The target is a TerB family tellurite resistance protein from Hymenobacteraceae.

Target sequence: MPKYKLTWEEADAQFLEALLLATGGEGGATLQDVLLMADAIDGTVFTLEEVEQALEKLVAIDYVSVLKNKLSLSPTFHEANAQVEESTADQEQLLQSLQAQELTEQSIEEARSALKKYKLKNYYQQYQEQFGG

Starting minibinder sequence: NPPSEEERRERRVAPLLGAVEKMLSDPSVRQDPKAQELVRRFLALIDTGDEQELVDALKQILRISRAIEAEQQ

A model of the two together, with the target as the first chain:
Amino acid sequence: MPKYKLTWEEADAQFLEALLLATGGEGGATLQDVLLMADAIDGTVFTLEEVEQALEKLVAIDYVSVLKNKLSLSPTFHEANAQVEESTADQEQLLQSLQAQELTEQSIEEARSALKKYKLKNYYQQYQEQFGG
Amino acid sequence: NPPSEEERRERRVAPLLGAVEKMLSDPSVRQDPKAQELVRRFLALIDTGDEQELVDALKQILRISRAIEAEQQ
């Protein structure tokens, strides 16, 4: 995986919001669920690179975990974002929450190891084949 | 031929409805009077509201669902 700048981007918050909605707040969602949700809420369409980088960063801070084909939000996410409930759970508030979280090369490397068995490219390709025009 | 506008709307509504169904799988959410009211509004918007109103309604249901879960800790 090529190096990229270790900063939080709007796409990360957009991905996180879509995941939160697709899981219904708790539970698991497939990548397709998340990508369809992002398109439904504001027409967002991610590239594979954007999804891969968002997942690596979100796993690195223990907001997201993977099991088989499911993505889930962790207790760490729910504890850190409890205050989001006083306003809409929207991208602006999620981005602020993310910007408080530190990213390091080591945490990204550990996230990549945790994602080794998650078949991201296959799931993304399946989504594109089914819903790509 | 590309999908009709009605077919595109149905494709966008399906994930929103799926999320509501997931939230209602929790009995505490399903039995909550505020959640029930918001779900009723969401369902009424499926045929007559714009897509942003549906998304806003979904987010309100999510807010209640997360508040209920926080109380259970």
């Amino acid at each position: 995986m090529p190096k990229y700048k270790l900063t939080w981007e709007e796409a990360d918050a957009q991905f996180l919001e879509a995941l939160l909605l697709a899981t219904g707040g708790e539970g698991g969602a497939t990548l397709q669920d998340v990508l369809l949700m992002a398109d439904a809420i504001d027409g967002t369409v991610f590239t594979l690179e954007e999804v891969e980088q968002a997942l690596e960063k979100l796993v690195a801070i223990d907001y997201v975990s993977v099991l088989k084909n499911k993505l889930s939000l962790s207790p760490t996410f729910h504890e850190a974002n409890a205050q989001v409930e006083e306003s809409t759970a929207d991208q602006e508030q999620l981005l602020q929450s993310l910007q408080a979280q530190e990213l390091t090369e080591q945490s990204i490397e550990e996230a990549r190891s945790a994602l080794k068995k998650y078949k991201l490219k296959n799931y993304y390709q399946q989504y594109q084949e089914q819903f790509g025009g | 031929n590309p999908p009709s506008e009605e077919e595109r709307r149905e494709r966008r509504v399906a994930p929103l409805l799926g999320a509501v169904e997931k939230m209602l799988s929790d009995p505490s959410v399903r039995q909550d009077p505020k959640a029930q009211e918001l779900v009723r509004r969401f369902l009424a918007l499926i045929d007559t509201g714009d897509e942003q109103e549906l998304v806003d309604a979904l987010k309100q249901i999510l807010r209640i669902s997360r508040a209920i879960e926080a109380e259970q800790q």

All structures and binding effects described here are computed predictions, not experimental findings.

How does the starting binder fare with Ala19Pro in helix 1 and Lys59Asp and Arg63Tyr in helix 4?

The mutant is far inferior by the score. It has no reliable modelled pose. Proline may distort helix 1, and Asp59 replaces a salt bridge to target Glu17 with a like charge, but neither effect is isolated.

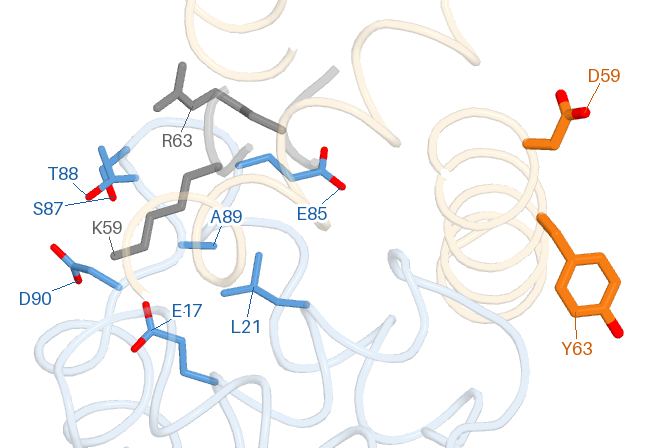
Arg63Tyr and Lys59Asp are overlaid on the earlier pose near target Glu17 and Glu85, with old side chains gray, new ones orange and target residues blue. Dashes in these pictures mark polar contacts in a single prediction; some don't hold up in repeat predictions, and the text doesn't count them.

What do Arg63Gln, Arg66Lys and Glu69Asn do in helix 4?

The score barely moves. Gln63 rests against target Glu86, Lys66 keeps the hydrogen bond to target Asn81's backbone and adds one to Val84's, and Asn69 removes a negative charge beside target Glu26. These plausible gains bring no net benefit, and the start remains the working design.

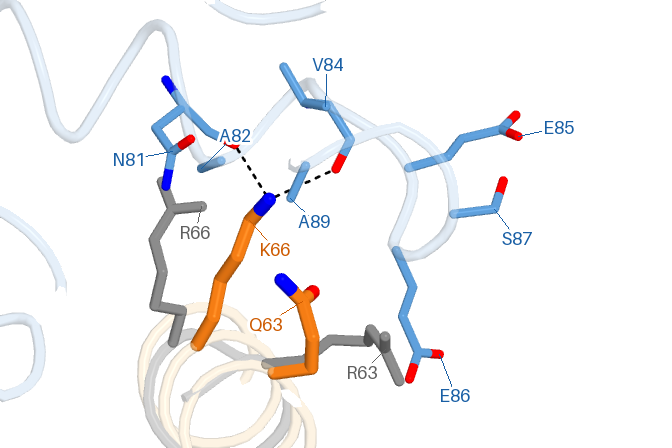
Arg66Lys and Arg63Gln appear with target Asn81, Val84 and Glu86.

What follows from Pro15Arg and Ala19Leu in helix 1, with Gln52Met in helix 4?

By the score, this mutant is far inferior. Its placement is uncertain. Pro15 originally lies against target Leu36 and Met37, a nonpolar patch that may suit arginine poorly, and leucine may crowd position 19.

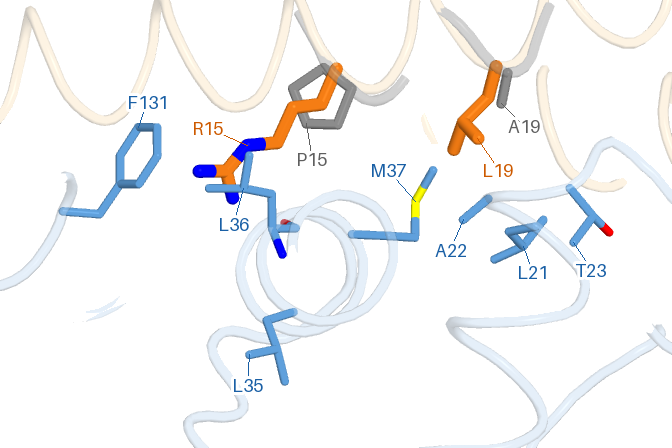
Pro15Arg and Ala19Leu are overlaid on the earlier pose beside target Leu21, Leu36 and Met37.

How do Arg12His and Leu16Phe in helix 1 combine with Leu62Ala in helix 4?

They are far inferior by the score, and no dependable pose emerges. Alanine probably cannot cover target Leu20, Leu21 and Gly24 as Leu62 does, though the other swaps may share the blame.

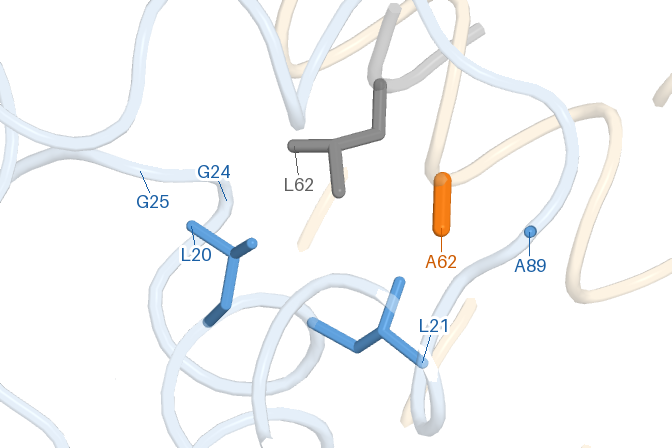
Leu62Ala is shown with target Leu20, Leu21 and Gly24.

What does Leu58Phe do alone in helix 4?

This single swap is far inferior by the score. Leu58 nestles against target Leu21 and Met37, whereas the mutant cannot be placed with confidence. Both side chains are hydrophobic, so the ring's size or shape is the likely difficulty in this setting.

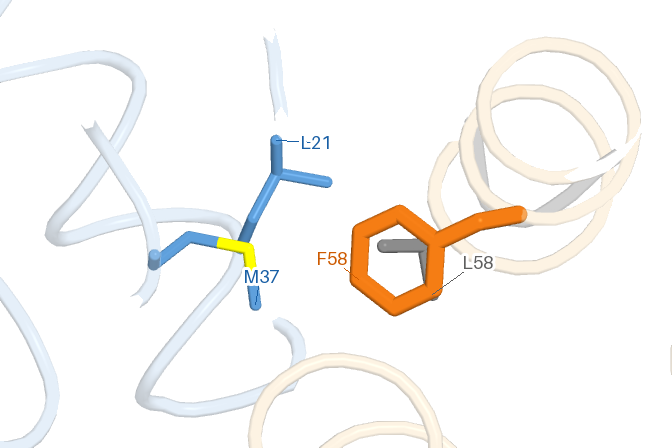
Leu58Phe is overlaid on the earlier pose near target Leu21 and Met37.

What about Pro2Asn in the opening loop, Leu16Gln in helix 1 and Ala67Arg in helix 4?

The mutant scores about level with the working design. Gln16 keeps leucine's contact with target Met37 but loses target Ala40, which binder Arg12 picks up, perhaps in compensation. Positions 2 and 67 make no lasting contact before or after.

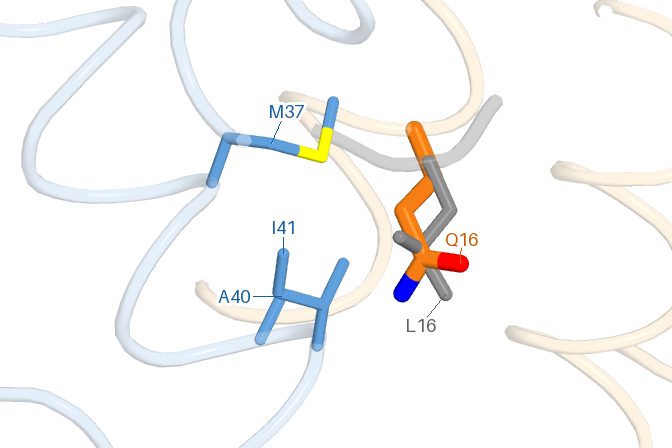
Leu16Gln appears beside target Met37, Ala40 and Ile41.

How does helix 4 take Leu58Phe, Lys59Val and Arg66Gln together?

The result is inferior by the score. The binder sits differently: position 58 keeps target Met37 but loses Leu21, the salt bridge to target Glu17 disappears, and position 66 moves from target Asn81 to Phe131. No single swap can be blamed.

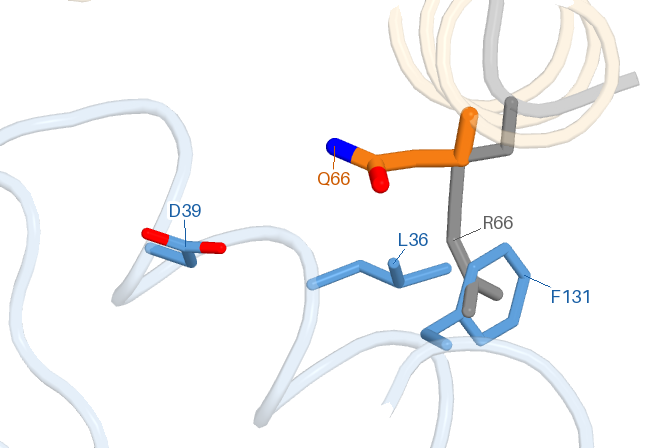
Arg66Gln is shown near target Leu36, Asp39 and Phe131, with the old binder overlaid on the new pose.

What is the effect of Ala19Ser in helix 1?

It is superior by the score and enters the working design. Alanine only grazes target Leu21, Gly24 and Met37, while serine hydrogen-bonds to the backbone of that Leu21. Binder Arg12 also gains contact with target Ala40. The hydroxyl seems to supply a polar partner while adding little bulk.

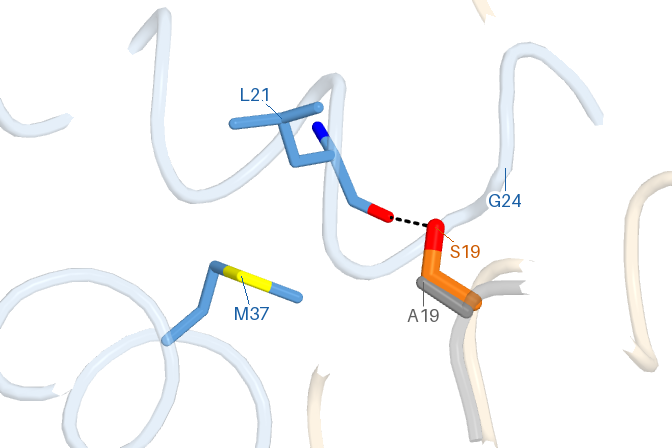
Ala19Ser is drawn with target Leu21, Gly24 and Met37.

With Ser19 in place, what comes of Leu58Ala, Arg66Tyr and Glu69Gly in helix 4?

The score is essentially unchanged. Ala58 gives up most of leucine's packing, and binder Lys22 loses its salt bridge to target Asp33. Meanwhile Tyr66 gains a hydrogen bond to target His78, and Gly69 removes the like charge near target Glu26. Gains and losses may cancel.

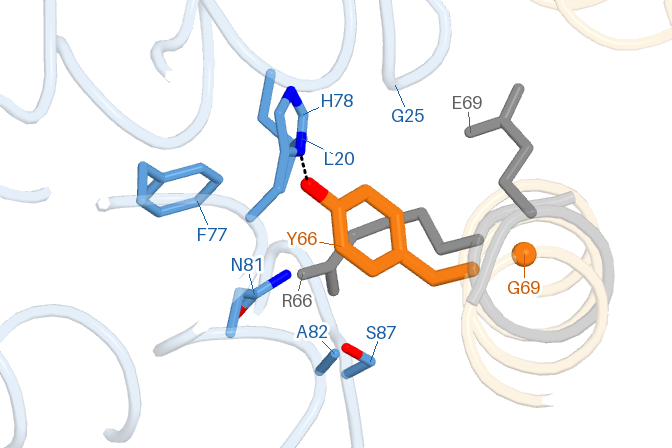
Arg66Tyr and Glu69Gly appear with target Leu20, His78 and Asn81.

How does Met23Phe in helix 1 fare alongside Leu58Phe and Arg63Ile in helix 4?

The score rates this mutant far inferior. No trustworthy pose is found. Two new rings may crowd target Gly24, Leu21 and Met37, and isoleucine's side chain cannot reproduce Arg63's hydrogen bond to the backbone of target Ser87.

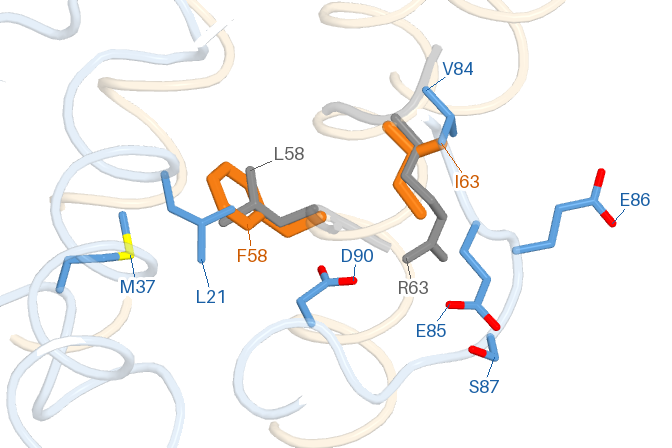
Leu58Phe and Arg63Ile are overlaid on the earlier pose near target Leu21, Met37 and Ser87.

What happens with Leu43Tyr in helix 3 and Leu62Phe and Glu69Val in helix 4?

The mutant is superior by the score, and all three swaps carry forward. Phe62 retains contact with target Leu20, Leu21 and Gly24 and extends to Gly25; glycines leave backbone exposed, which may suit a flat ring. Val69 removes the negative charge near target Glu26, which now forms a salt bridge with binder Arg66. Tyr43 makes no steady contact, and binder Leu58 and Lys59 slip off target Leu21. The helix 4 swaps are the likelier contributors, though neither is tested alone.

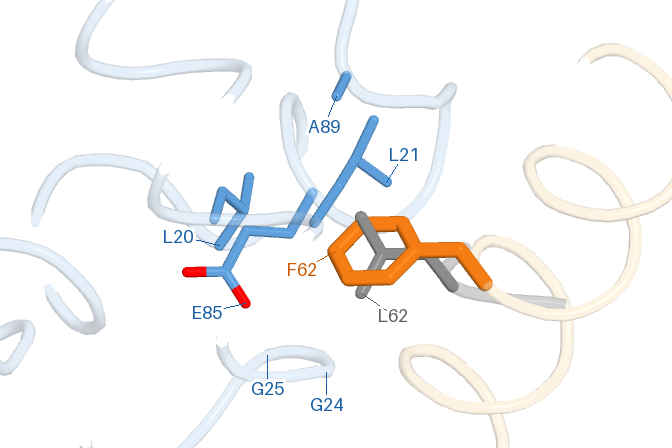
Leu62Phe is shown against target Leu20, Leu21, Gly24 and Gly25.

What does Ala70Arg do near the end of helix 4?

It leaves the score about the same. Alanine has no stable contact and arginine merely brushes target Ala82, apparently too little to matter.

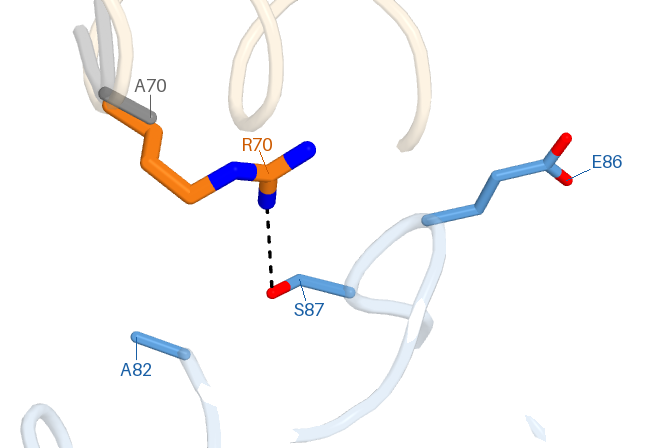
Ala70Arg appears near target Ala82, Glu86 and Ser87.

And if Ala70Arg comes with Arg11Ile in helix 1 and Leu45Ala in helix 3?

The score shows no real difference. Arg70 now hydrogen-bonds to target Ala82's backbone, Ile11 touches target Phe131 as arginine does, and position 45 stays out of the interface. Possibly offsetting the gain, binder Arg12 leaves target Ala40 and binder Lys22 loses its salt bridge.

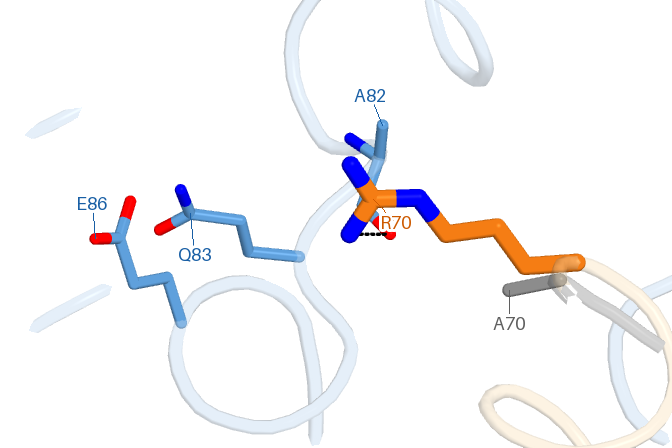
Ala70Arg is drawn with target Ala82, Gln83 and Glu86.

How do Pro3Phe in the opening loop and Gln52Arg and Leu58Phe in helix 4 compare with the working design?

They roughly tie with it by the score. Phe3 reaches target Phe131, Arg52 finds no partner, and Phe58 restores contact with target Leu21 while keeping Met37. The ring at 58 is now tolerated, perhaps because the swaps carried forward have shifted the local packing.

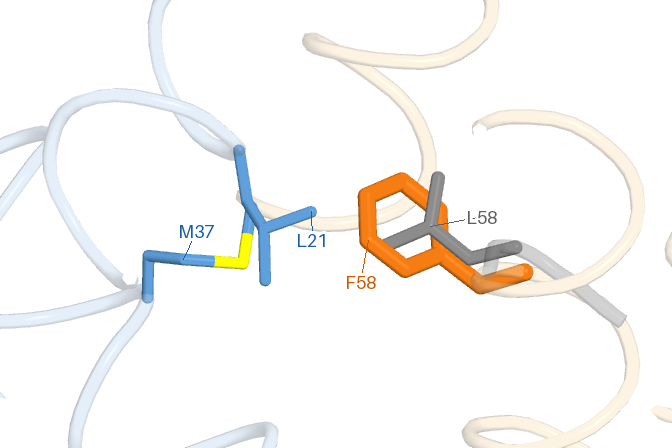
Leu58Phe sits beside target Leu21 and Met37.

What results from Ser19Val and Lys22His in helix 1, plus Ala70His in helix 4?

This combination is far inferior by the score. Val19 loses the hydrogen bond to target Leu21. His22 trades lysine's bonds to the backbone of target Ala22 and Gly28, and its salt bridge to Asp33, for a bond to target Thr23's backbone. His70's new hydrogen bonds to target Glu85 and Glu86 apparently cannot compensate.

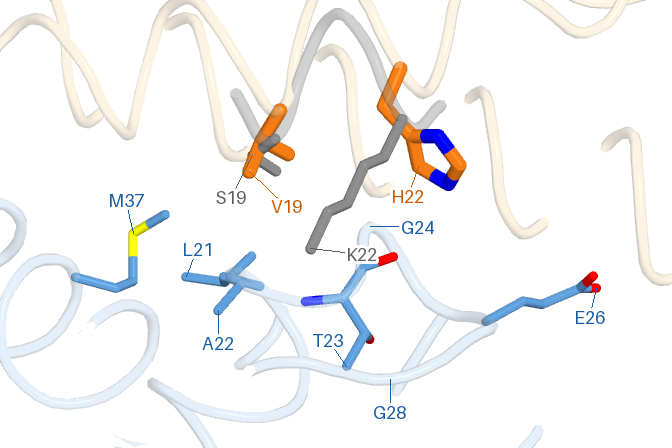
Lys22His and Ser19Val appear with target Leu21, Ala22, Thr23 and Gly28.

What about Ser19Asn and Lys22Val in helix 1, with Ala67Phe in helix 4?

By the score, the mutant is far inferior. Asn19 preserves the bond to target Leu21 and Phe67 stays clear of the target, but Val22 only skims target Thr23, and binder Leu58 leaves target Met37. Losing lysine's polar network is the likeliest cause, though it is not isolated.

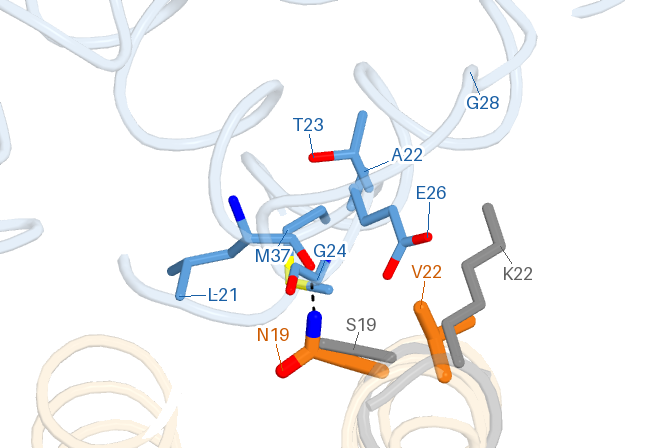
Lys22Val and Ser19Asn are shown with target Leu21, Ala22, Thr23 and Gly28.

How does helix 1 respond to Pro15Ala?

The score holds about steady. Alanine keeps contact with target Leu36 but loses Met37, while binder Pro3, Arg11 and Arg12 gain contacts with target Phe131, Gln130 and Asp39, respectively. Proline itself seems dispensable here.

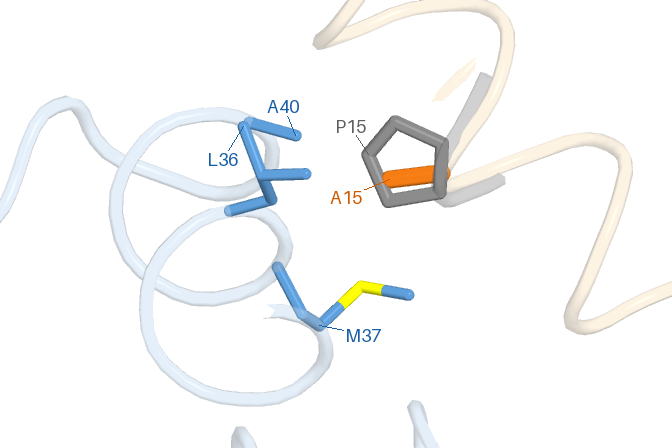
Pro15Ala is drawn beside target Leu36, Met37 and Ala40.

What happens when Arg11Ile in helix 1 joins Leu58Phe and Ala70Arg in helix 4?

The mutant is superior by the score and becomes the working design. Ile11 stays against target Phe131, Phe58 spans target Leu21 and Met37 where leucine meets only Met37, and Arg70 forms a new salt bridge with target Glu86. Each swap also occurs in a mutant with no gain, so the benefit may depend on their combination.

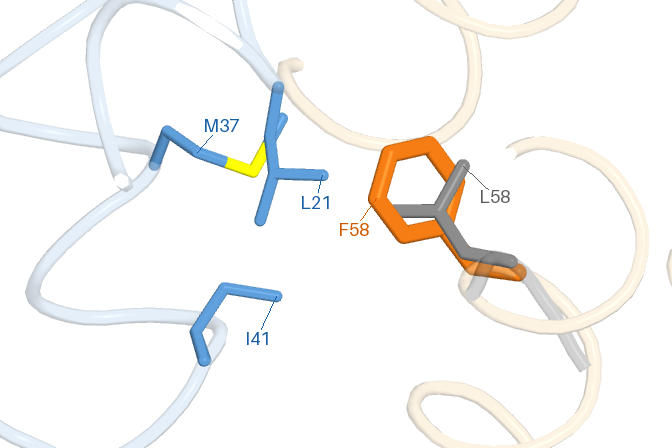
Leu58Phe appears with target Leu21, Met37 and Ile41.

This design is the best overall, far superior to the start by the score, and its predicted interface is confident. It carries Arg11Ile, Ala19Ser, Leu43Tyr, Leu58Phe, Leu62Phe, Glu69Val and Ala70Arg.

Final sequence: NPPSEEERREIRVAPLLGSVEKMLSDPSVRQDPKAQELVRRFYALIDTGDEQELVDAFKQIFRISRAIVREQQ

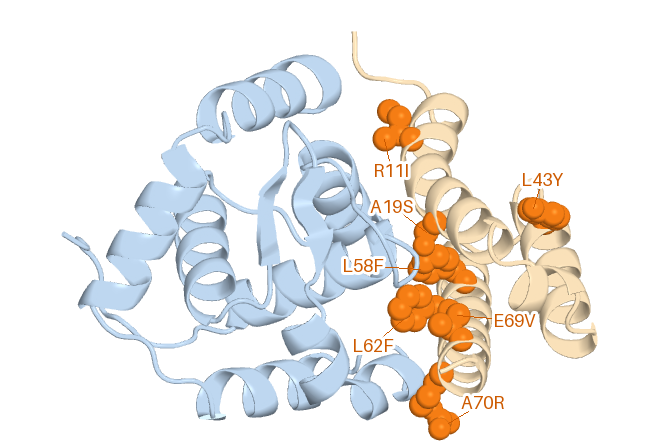
The final complex shows the target in pale blue and the binder in pale orange, with side chains that differ from the start as orange spheres.

The predictions favor a binder that engages this target through helices 1 and 4. On helix 1, they favor a small hydrogen-bonding serine at 19 and a lysine at 22 that reaches both the target backbone and target Asp33. Positions 11, 15 and 16 cover nonpolar target residues, including Phe131, Leu36 and Met37, and tolerate some variation.

On helix 4, they favor hydrophobic side chains at 55, 58 and 62, with a large one at 62 over target Leu20, Leu21, Gly24 and Gly25. Around these, the best design sets Lys59, Arg66 and Arg70 against target glutamates and leaves position 69 uncharged. The predictions argue against replacing Lys22, placing proline or larger nonpolar residues at 19, making 59 acidic or shrinking 62, although each warning rests on combined swaps. Phenylalanine at 58 calls for care, since it is strongly disfavored alone in the starting design yet belongs to the best one.